# Designing a minibinder against a PLAT domain-containing protein

The target is a PLAT domain-containing protein from seed plants (Spermatophyta), possibly a single domain of it.

Target sequence: MGTRVNDHHLLFFFALILSSAIVAQSDDCVYTVYVRTGWIMKAGTDSIISLTLYSEDGDYMEISNLETWGGLMEDGHDYFERTNLDIFSGRGRCLKTAVCAMNLTSDGSGPHHGWYCDNVEVTSTGAHISCAQKQFSVGQWIALDSPPYELTAIRNECPSDLKNHRKDQQQQQIPSDLGHLTDT

Starting binder sequence: MSRLVEIIFRRKEDGEIEKLKYFKLEPGIAQRSIEPDRILAAHLEGDEVIVVARESVPEERILEAVRKVLDQ

Structure prediction before any mutation:
Amino acid sequence: MGTRVNDHHLLFFFALILSSAIVAQSDDCVYTVYVRTGWIMKAGTDSIISLTLYSEDGDYMEISNLETWGGLMEDGHDYFERTNLDIFSGRGRCLKTAVCAMNLTSDGSGPHHGWYCDNVEVTSTGAHISCAQKQFSVGQWIALDSPPYELTAIRNECPSDLKNHRKDQQQQQIPSDLGHLTDT
Amino acid sequence: MSRLVEIIFRRKEDGEIEKLKYFKLEPGIAQRSIEPDRILAAHLEGDEVIVVARESVPEERILEAVRKVLDQ
């Protein structure tokens, strides 16, 4: 038994596995997600809700099933029921900059497949990163049978496009004194 | 109205509980409808316990909830 699994090699594998998990978890951040389901009739859903979070430059972290990833409510809780504030928290890779965009998606499954989401709020923190908080207004159906007839709501409030756009156009037609301050 | 706080605790190898992070949330619509003086959630995630609570909740109640989660 010991010769098949070297004890020093197994300890190094456990240390490497822990170090790989620690590297993934030391590069990991804790995210907490707050989701408010609306008060409108039939706002609640039985569908699987996913969330992808983005920072500037397209860096992203995907949560394929909020409930199983990090549901924080009591055992037996009905997630995404009408009027709920549902809270989720879990680990995910740290993004290079603060969350500024999201893709909120329902898989449209189950008998109550339409969902009215009021808002999503996200916090993130890491061992060496300050806590950050971002709020997204949603205020729409995520449903195929109600306007806007989309199972996905996208919110993009990232600022990086202004910097790139200004730099590319600086030598074209617009005088540089009408240019904008760039964030570095 | 008291704000929500997020607090991260870790149980050390000796069993002592340490506070790793404390974050007071900016106000939001969801926060305005939450009952005062409540611990909204306490959740073990890996080796950390994440607590969401009103700022006004005494730390002793928070730690009791953390121990309860850790003892499950």
């Amino acid at each position: 038994m010991g010769t098949r699994v070297n004890d020093h090699h197994l300890l190094f594998f456990f240390a490497l596995i822990l170090s790989s998990a620690i590297v993934a978890q030391s590069d990991d951040c804790v995210y907490t997600v707050y989701v408010r389901t609306g008060w409108i009739m039939k706002a609640g859903t039985d569908s699987i809700i996913s969330l992808t979070l983005y920072s500037e430059d397209g860096d992203y972290m995907e949560i394929s099933n909020l409930e199983t990833w990090g549901g924080l409510m009591e055992d037996g809780h009905d997630y995404f029921e009408r009027t709920n504030l549902d809270i989720f928290s879990g680990r995910g890779r740290c993004l290079k900059t603060a969350v500024c965009a999201m893709n909120l998606t329902s898989d449209g499954s189950g008998p109550h497949h339409g969902w009215y989401c009021d808002n999503v709020e996200v916090t993130s923190t890491g061992a060496h990163i300050s806590c950050a908080q971002k709020q997204f207004s949603v205020g729409q159906w995520i449903a195929l049978d109600s306007p806007p007839y989309e199972l996905t709501a996208i919110r993009n409030e990232c600022p990086s496009d202004l910097k790139n756009h200004r730099k590319d156009q600086q030598q074209q037609q617009i005088p540089s004194d009408l240019g904008h301050l760039t964030d570095t | 109205m008291s704000r929500l706080v997020e607090i991260i605790f870790r149980r050390k190898e000796d069993g002592e509980i340490e506070k790793l992070k404390y974050f007071k949330l900016e106000p939001g619509i969801a926060q305005r409808s939450i009952e005062p003086d409540r611990i909204l959630a306490a959740h073990l995630e890996g080796d950390e316990v994440i607590v969401v609570a009103r700022e006004s909740v005494p730390e002793e109640r928070i730690l009791e909830a953390v121990r309860k989660v850790l003892d499950q």

However plausible they seem, the structures and binding effects here are all computed, not measured.

## The binder's strands and adjoining loops

The first variant pairs Leu25→Asn with His43→Arg. In the starting binder, loop residue Leu25 rests against target Tyr34, Thr123 and Gln133, while His43, on the third strand, meets target Leu72. The pair comes out far behind in the prediction, and the binder cannot be placed reliably. A polar amide may be a poor substitute for leucine's hydrophobic packing, but neither edit is tested alone.

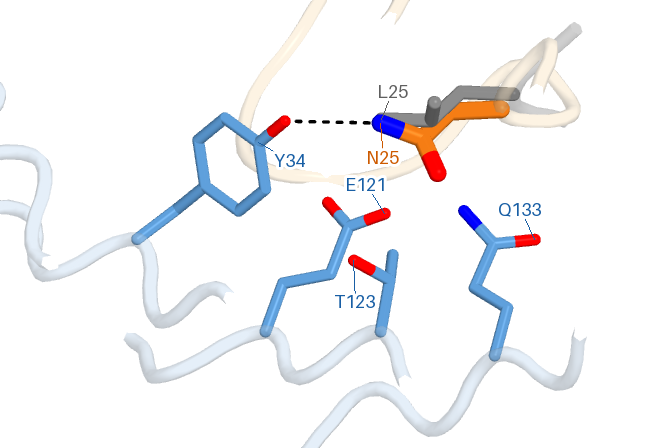
Leu25→Asn, with the old side chain in gray, the new one in orange, and target Tyr34, Thr123 and Gln133 in blue. Dashes in these pictures mark polar contacts in a single prediction; only those that persist from model to model count as bonds in the text.

Phe23→Leu replaces a second-strand ring that lies across target Thr123, Cys131, Ala132 and Gln133. The edit is predicted to destabilize the complex. Leucine keeps only target Thr123 and Cys131, so it probably gives up packing without gaining anything in return.

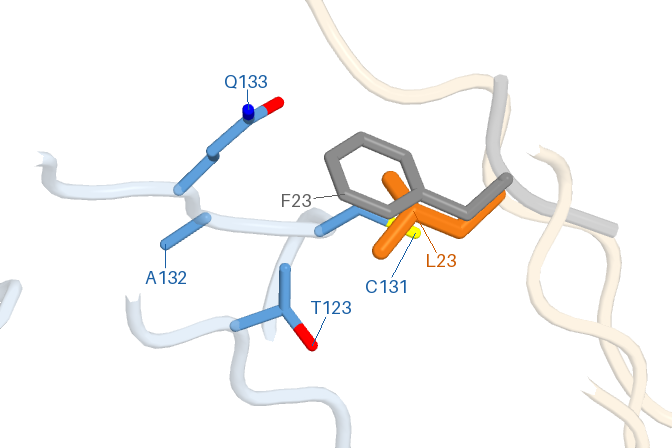
Phe23→Leu beside target Thr123, Cys131, Ala132 and Gln133.

On the third strand, Glu45→Tyr changes a residue that sits against target Gly90. This variant comes out behind in the prediction. Tyrosine reaches target Arg91, and the first strand gains contacts, but binder Glu6 and Val52 lose their hold on target Tyr34. Accommodating the ring may disturb more useful interactions elsewhere.

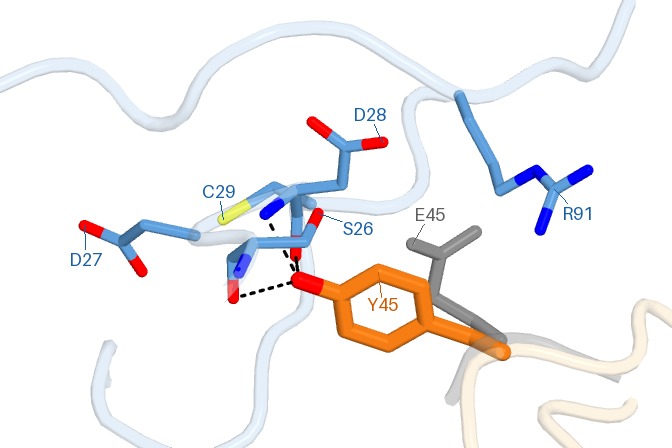
Glu45→Tyr near target Asp28, Cys29 and Arg91, with the old binder laid onto the new pose.

Val52→Trp enlarges a fourth-strand residue nestled against target Tyr34 and Ile87. It is predicted to destabilize the complex severely. No dependable binding arrangement emerges, which suggests that the indole is too large for the space valine fills.

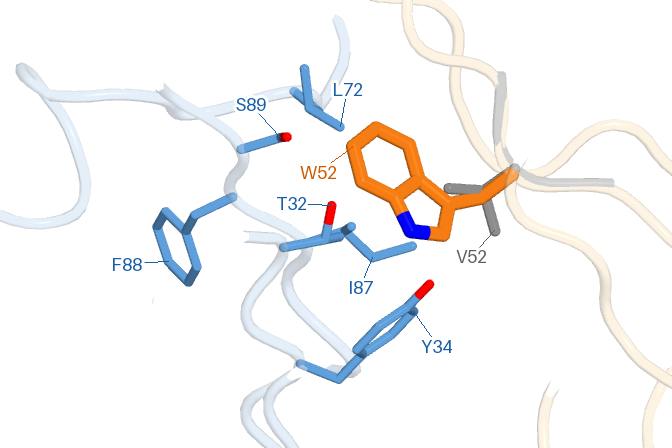
Val52→Trp laid onto the earlier pose, among target Tyr34, Leu72 and Ile87.

The next variant combines Leu25→Phe, at the contact with target Tyr34, Thr123 and Gln133, with Ile34→Met, at a loop contact with target Leu85. The prediction puts it behind the running best. Phenylalanine loses target Thr123, methionine finds no lasting partner, and binder Val52 parts from target Ile87. Both replacements are hydrophobic, so shape probably matters at one or both sites.

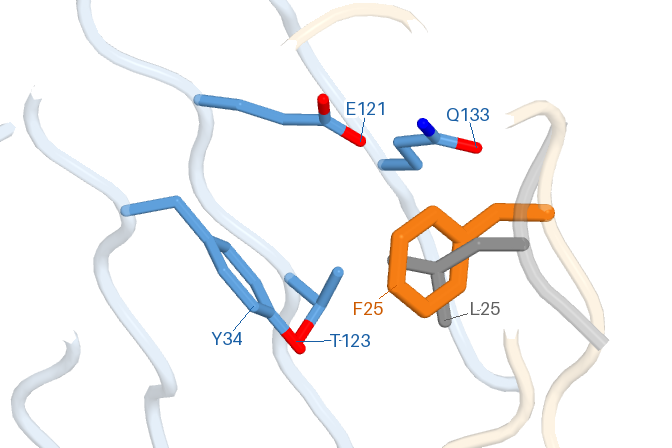
Leu25→Phe beside target Tyr34, Thr123 and Gln133.

Glu6→Val comes with Ala41→Val. Binder Glu6, on the first strand, touches target Thr32 and hydrogen-bonds to target Tyr34 and Thr123, while binder Ala41 meets target Leu72. Together the edits are predicted to destabilize the complex. The binder shifts: its Val41 keeps the alanine's partner, its Val6 only grazes target Tyr34, and its Val52 loses its packing. The missing hydrogen bonds are a plausible cause, though the edits cannot be separated.

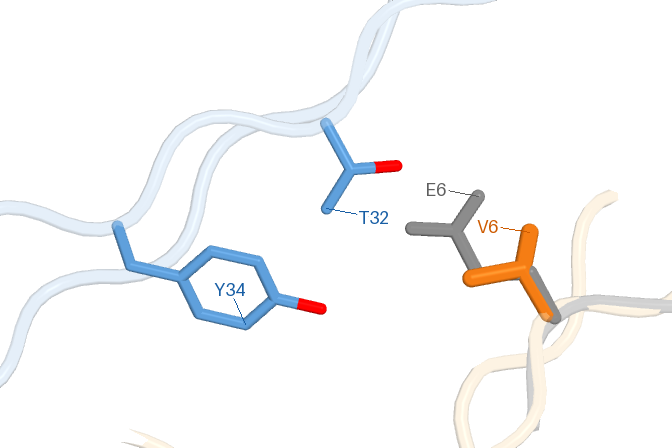
Glu6→Val near target Thr32 and Tyr34, with the old binder laid onto the new pose.

Phe23→Arg and Ile50→Val alter the ring covering target Thr123 and Cys131 through Gln133, and a fourth-strand contact with target Val30. The variant falls far behind in the prediction, with no trustworthy placement on the target. Burying a charge could be responsible, as could shortening the isoleucine.

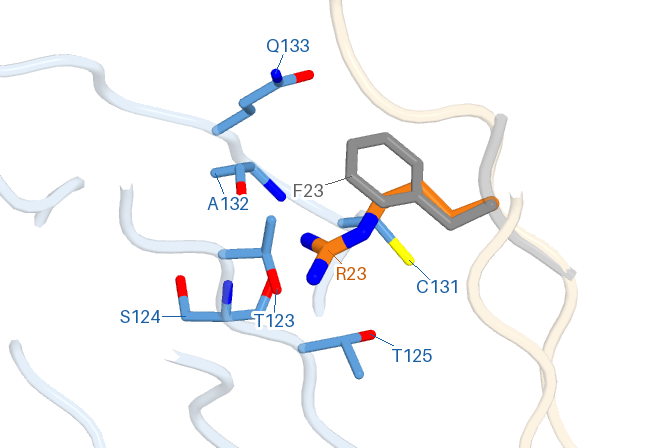
Phe23→Arg laid onto the earlier pose, near target Thr123, Cys131 and Gln133.

## Around the binder's first helix

The starting design is still the running best. Gly28→Asn adds a side chain where the binder's loop just brushes target Glu121 and Gln135. The edit is predicted to destabilize the complex. Asparagine touches and hydrogen-bonds to target Glu121, so the contacts do not explain the result. Perhaps the loop needs glycine's backbone freedom.

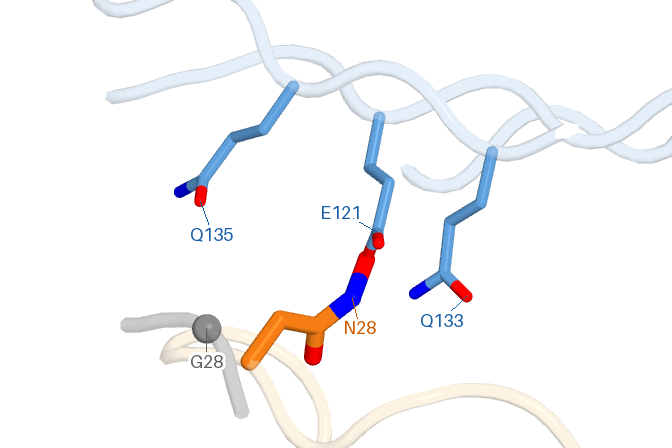
Gly28→Asn beside target Glu121, Gln133 and Gln135.

Within the helix, Gln31→Tyr replaces a residue in faint contact with target Gln133. In the prediction, it comes out behind. The ring merely skims target Leu85, Glu121 and Gln133. Binder Glu45 gains target Arg91, but binder Lys21 loses its hydrogen bond to the backbone of target Ile129. The added bulk seems to buy little packing.

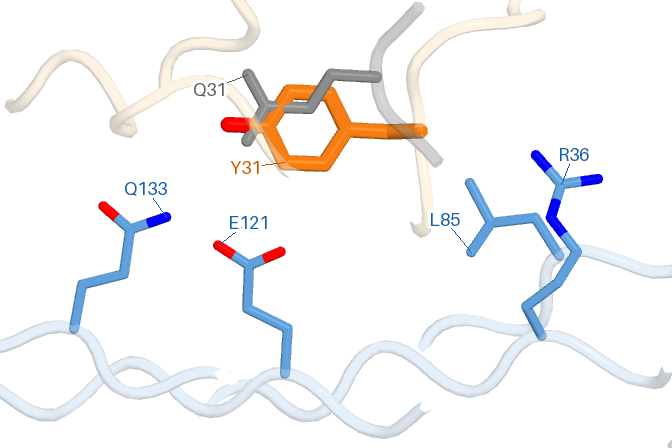
Gln31→Tyr near target Arg36, Leu85, Glu121 and Gln133.

## The binder's sheet and the target's flanking loops

Glu45→Arg reverses the charge next to target Gly90, and the expected effect is to destabilize the complex. Arginine makes only glancing contact with target Gly90 and Arg91, although the binder's helix gains backbone hydrogen bonds to target Glu121. A long, positive side chain may sit poorly beside the target's arginine.

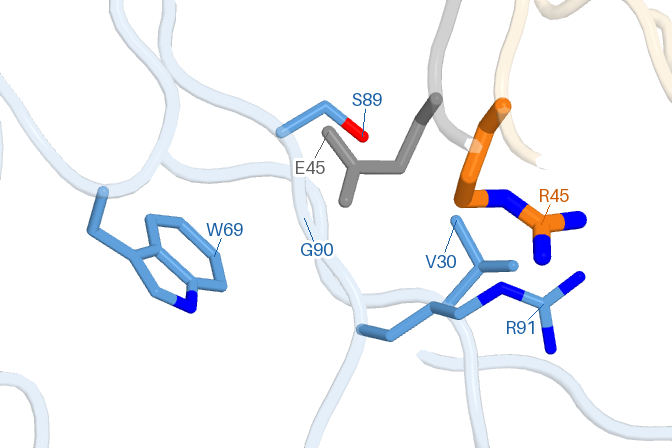
Glu45→Arg near target Ser89, Gly90 and Arg91.

His43→Arg and Glu45→Thr change the third-strand residues touching target Leu72 and Gly90, respectively. This pair comes out ahead in the prediction, and both edits enter the running best. Arginine stays against target Leu72 and hydrogen-bonds to the backbone of target Leu72 and Met73, while threonine hardly engages the target. Arginine's reach and hydrogen-bond donors plausibly suit this loop, but the credit belongs to the pair.

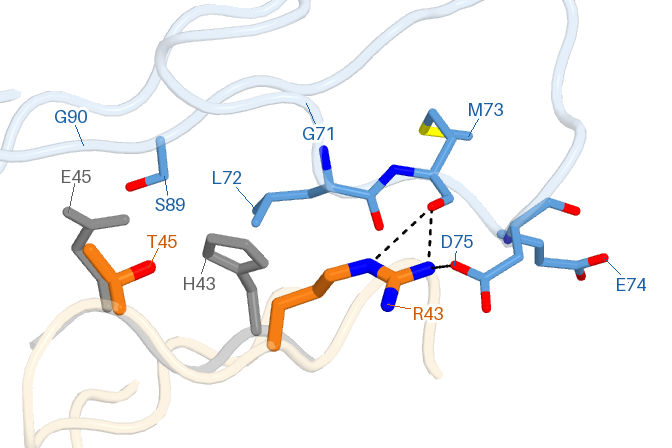
His43→Arg and Glu45→Thr with target Leu72, Met73 and Gly90.

Phe23→Tyr adds a hydroxyl to the ring lying on target Thr123, Cys131, Ala132 and Gln133. The prediction places it behind the new running best. Tyrosine loses target Ala132 and makes no hydrogen bond to the target, so its hydroxyl may be an uncompensated cost.

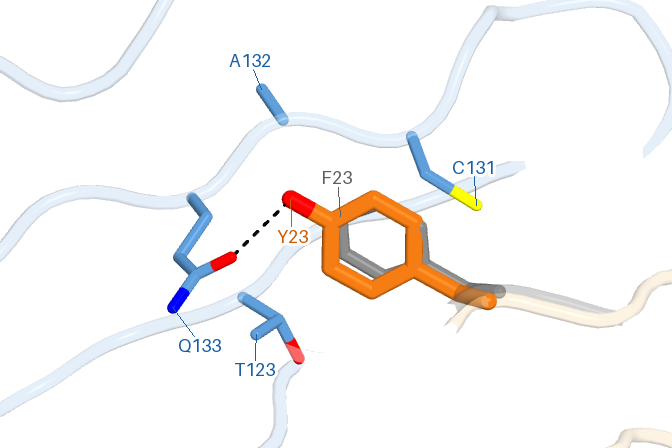
Phe23→Tyr beside target Thr123, Cys131, Ala132 and Gln133.

Phe23→Val puts a small, branched side chain over the same patch. It is predicted to stabilize the complex and is carried forward. Valine settles against target Thr125 and Cys131. The backbones of binder Ile29 and Ala30 gain hydrogen bonds to target Gln135 and Glu121, and binder Ile34 meets target Leu85, though binder Lys21 lets go of target Ile129. Valine suits strands and, unlike leucine, may let the binder seat better elsewhere.

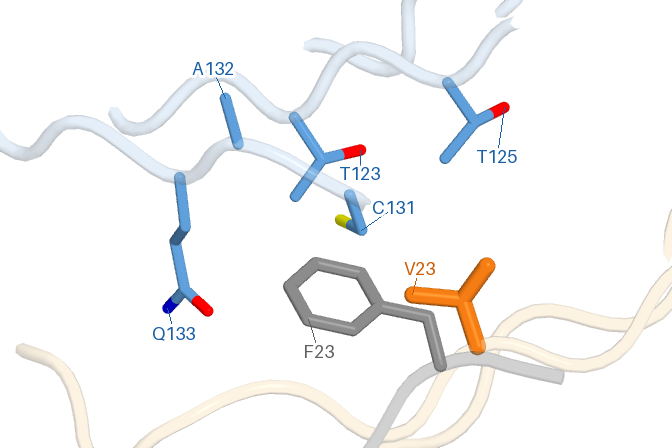
Phe23→Val beside target Thr123, Thr125, Cys131 and Gln133.

Ala42→Lys lengthens a third-strand residue that scarcely reaches target Leu72. The variant comes out ahead in the prediction and becomes the running best. Lysine lies along target Gly70 and Leu72 and hydrogen-bonds to the backbone of target Ser89, probably because its long chain can both pack and deliver an amine to a carbonyl. The binder also shifts, forming a salt bridge from its Arg38 to target Glu74 and restoring its Lys21 bond to target Ile129. These gains apparently outweigh losing the recently formed helix hydrogen bonds and binder Leu40's contact with target Ile87.

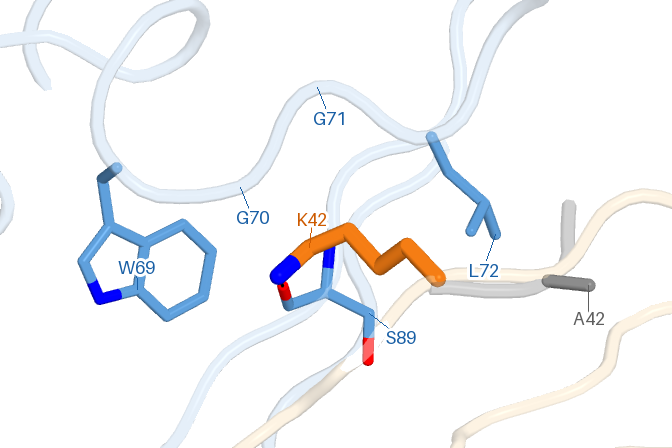
Ala42→Lys near target Gly70, Leu72 and Ser89, with the old binder laid onto the new pose.

Lys42→Asn shortens the side chain now spanning target Gly70, Leu72 and Ser89. The prediction is about level, so lysine stays. Asparagine instead hydrogen-bonds to the backbone of target Gly71, suggesting that different backbone partners can serve here.

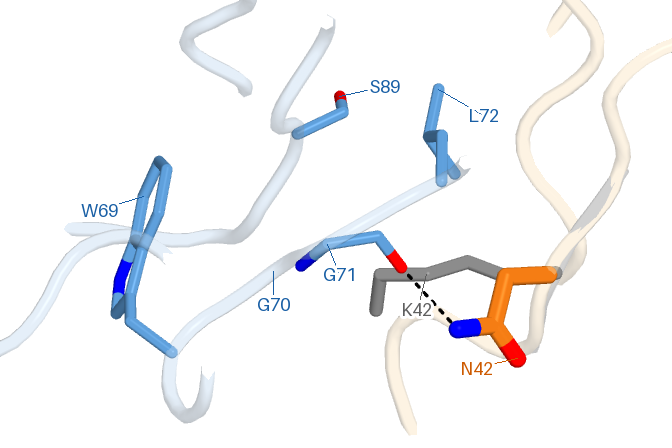
Lys42→Asn near target Gly70, Gly71, Leu72 and Ser89.

## The target's central hydroxyl groups

Glu6→His replaces the carboxylate that touches target Thr32 and hydrogen-bonds to target Tyr34 and Thr123. Predicted stability is essentially unchanged, and glutamate is retained. Histidine keeps the same hydrogen-bond partners, and both it and binder Leu4 lean on target Tyr34. Hydrogen bonding therefore seems more important here than negative charge.

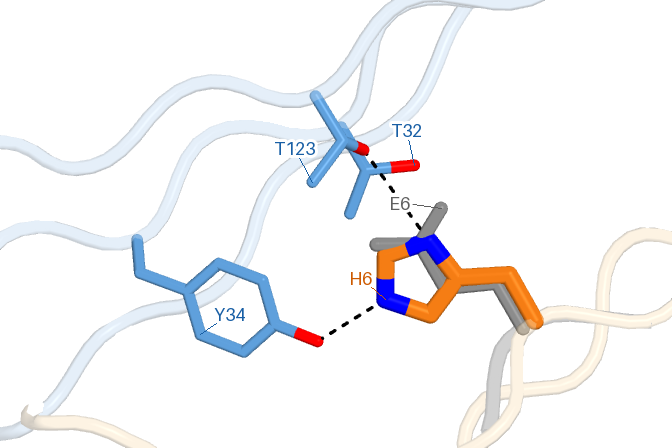
Glu6→His beside target Thr32, Tyr34 and Thr123.

## The whole interface

The overall best design carries Phe23→Val, Ala42→Lys, His43→Arg and Glu45→Thr. It comes out far ahead of the start in the prediction, with a confidently modelled interface.

Final binder sequence: MSRLVEIIFRRKEDGEIEKLKYVKLEPGIAQRSIEPDRILAKRLTGDEVIVVARESVPEERILEAVRKVLDQ

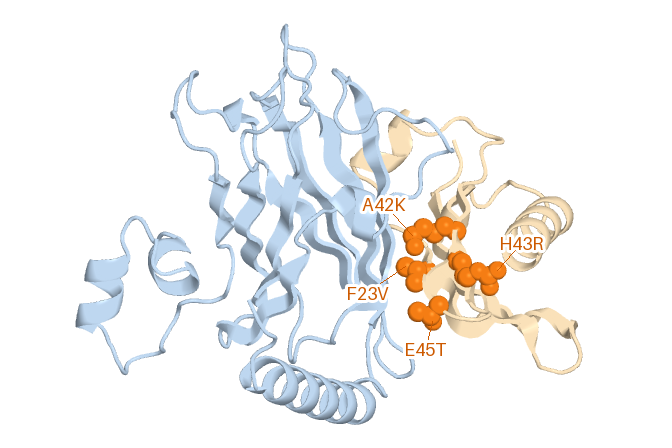
The final complex, with the target pale blue, the binder pale orange, and side chains that differ from the start as orange spheres.

The predictions favor a binder that covers the target's strands with moderately sized hydrophobic side chains: Leu25 on target Tyr34, Ile34 on target Leu85 and Ile87, Val52 on target Ile87 and nearby Leu72, and Ile8 and Leu44 on target Val30. At binder position 23, valine is preferred to phenylalanine, while leucine and tyrosine trail phenylalanine.

Around that packing, they favor a hydrogen-bonding glutamate or histidine at binder position 6, and a lysine or asparagine at 42 that reaches the target's backbone. Binder Lys21 also bonds to backbone, and binder Arg38 and Glu48 form salt bridges with target Glu74 and Arg91, though these are never varied. Binder Arg43 and Thr45 are favored as a pair, even though neither is among the final model's main contacts.

The predictions argue against tryptophan at binder position 52, tyrosine or arginine at 45, asparagine at 28 and tyrosine at 31. Replacing binder Leu25, or placing valine at 6 or arginine at 23, also looks unfavorable, but that evidence comes only from paired edits.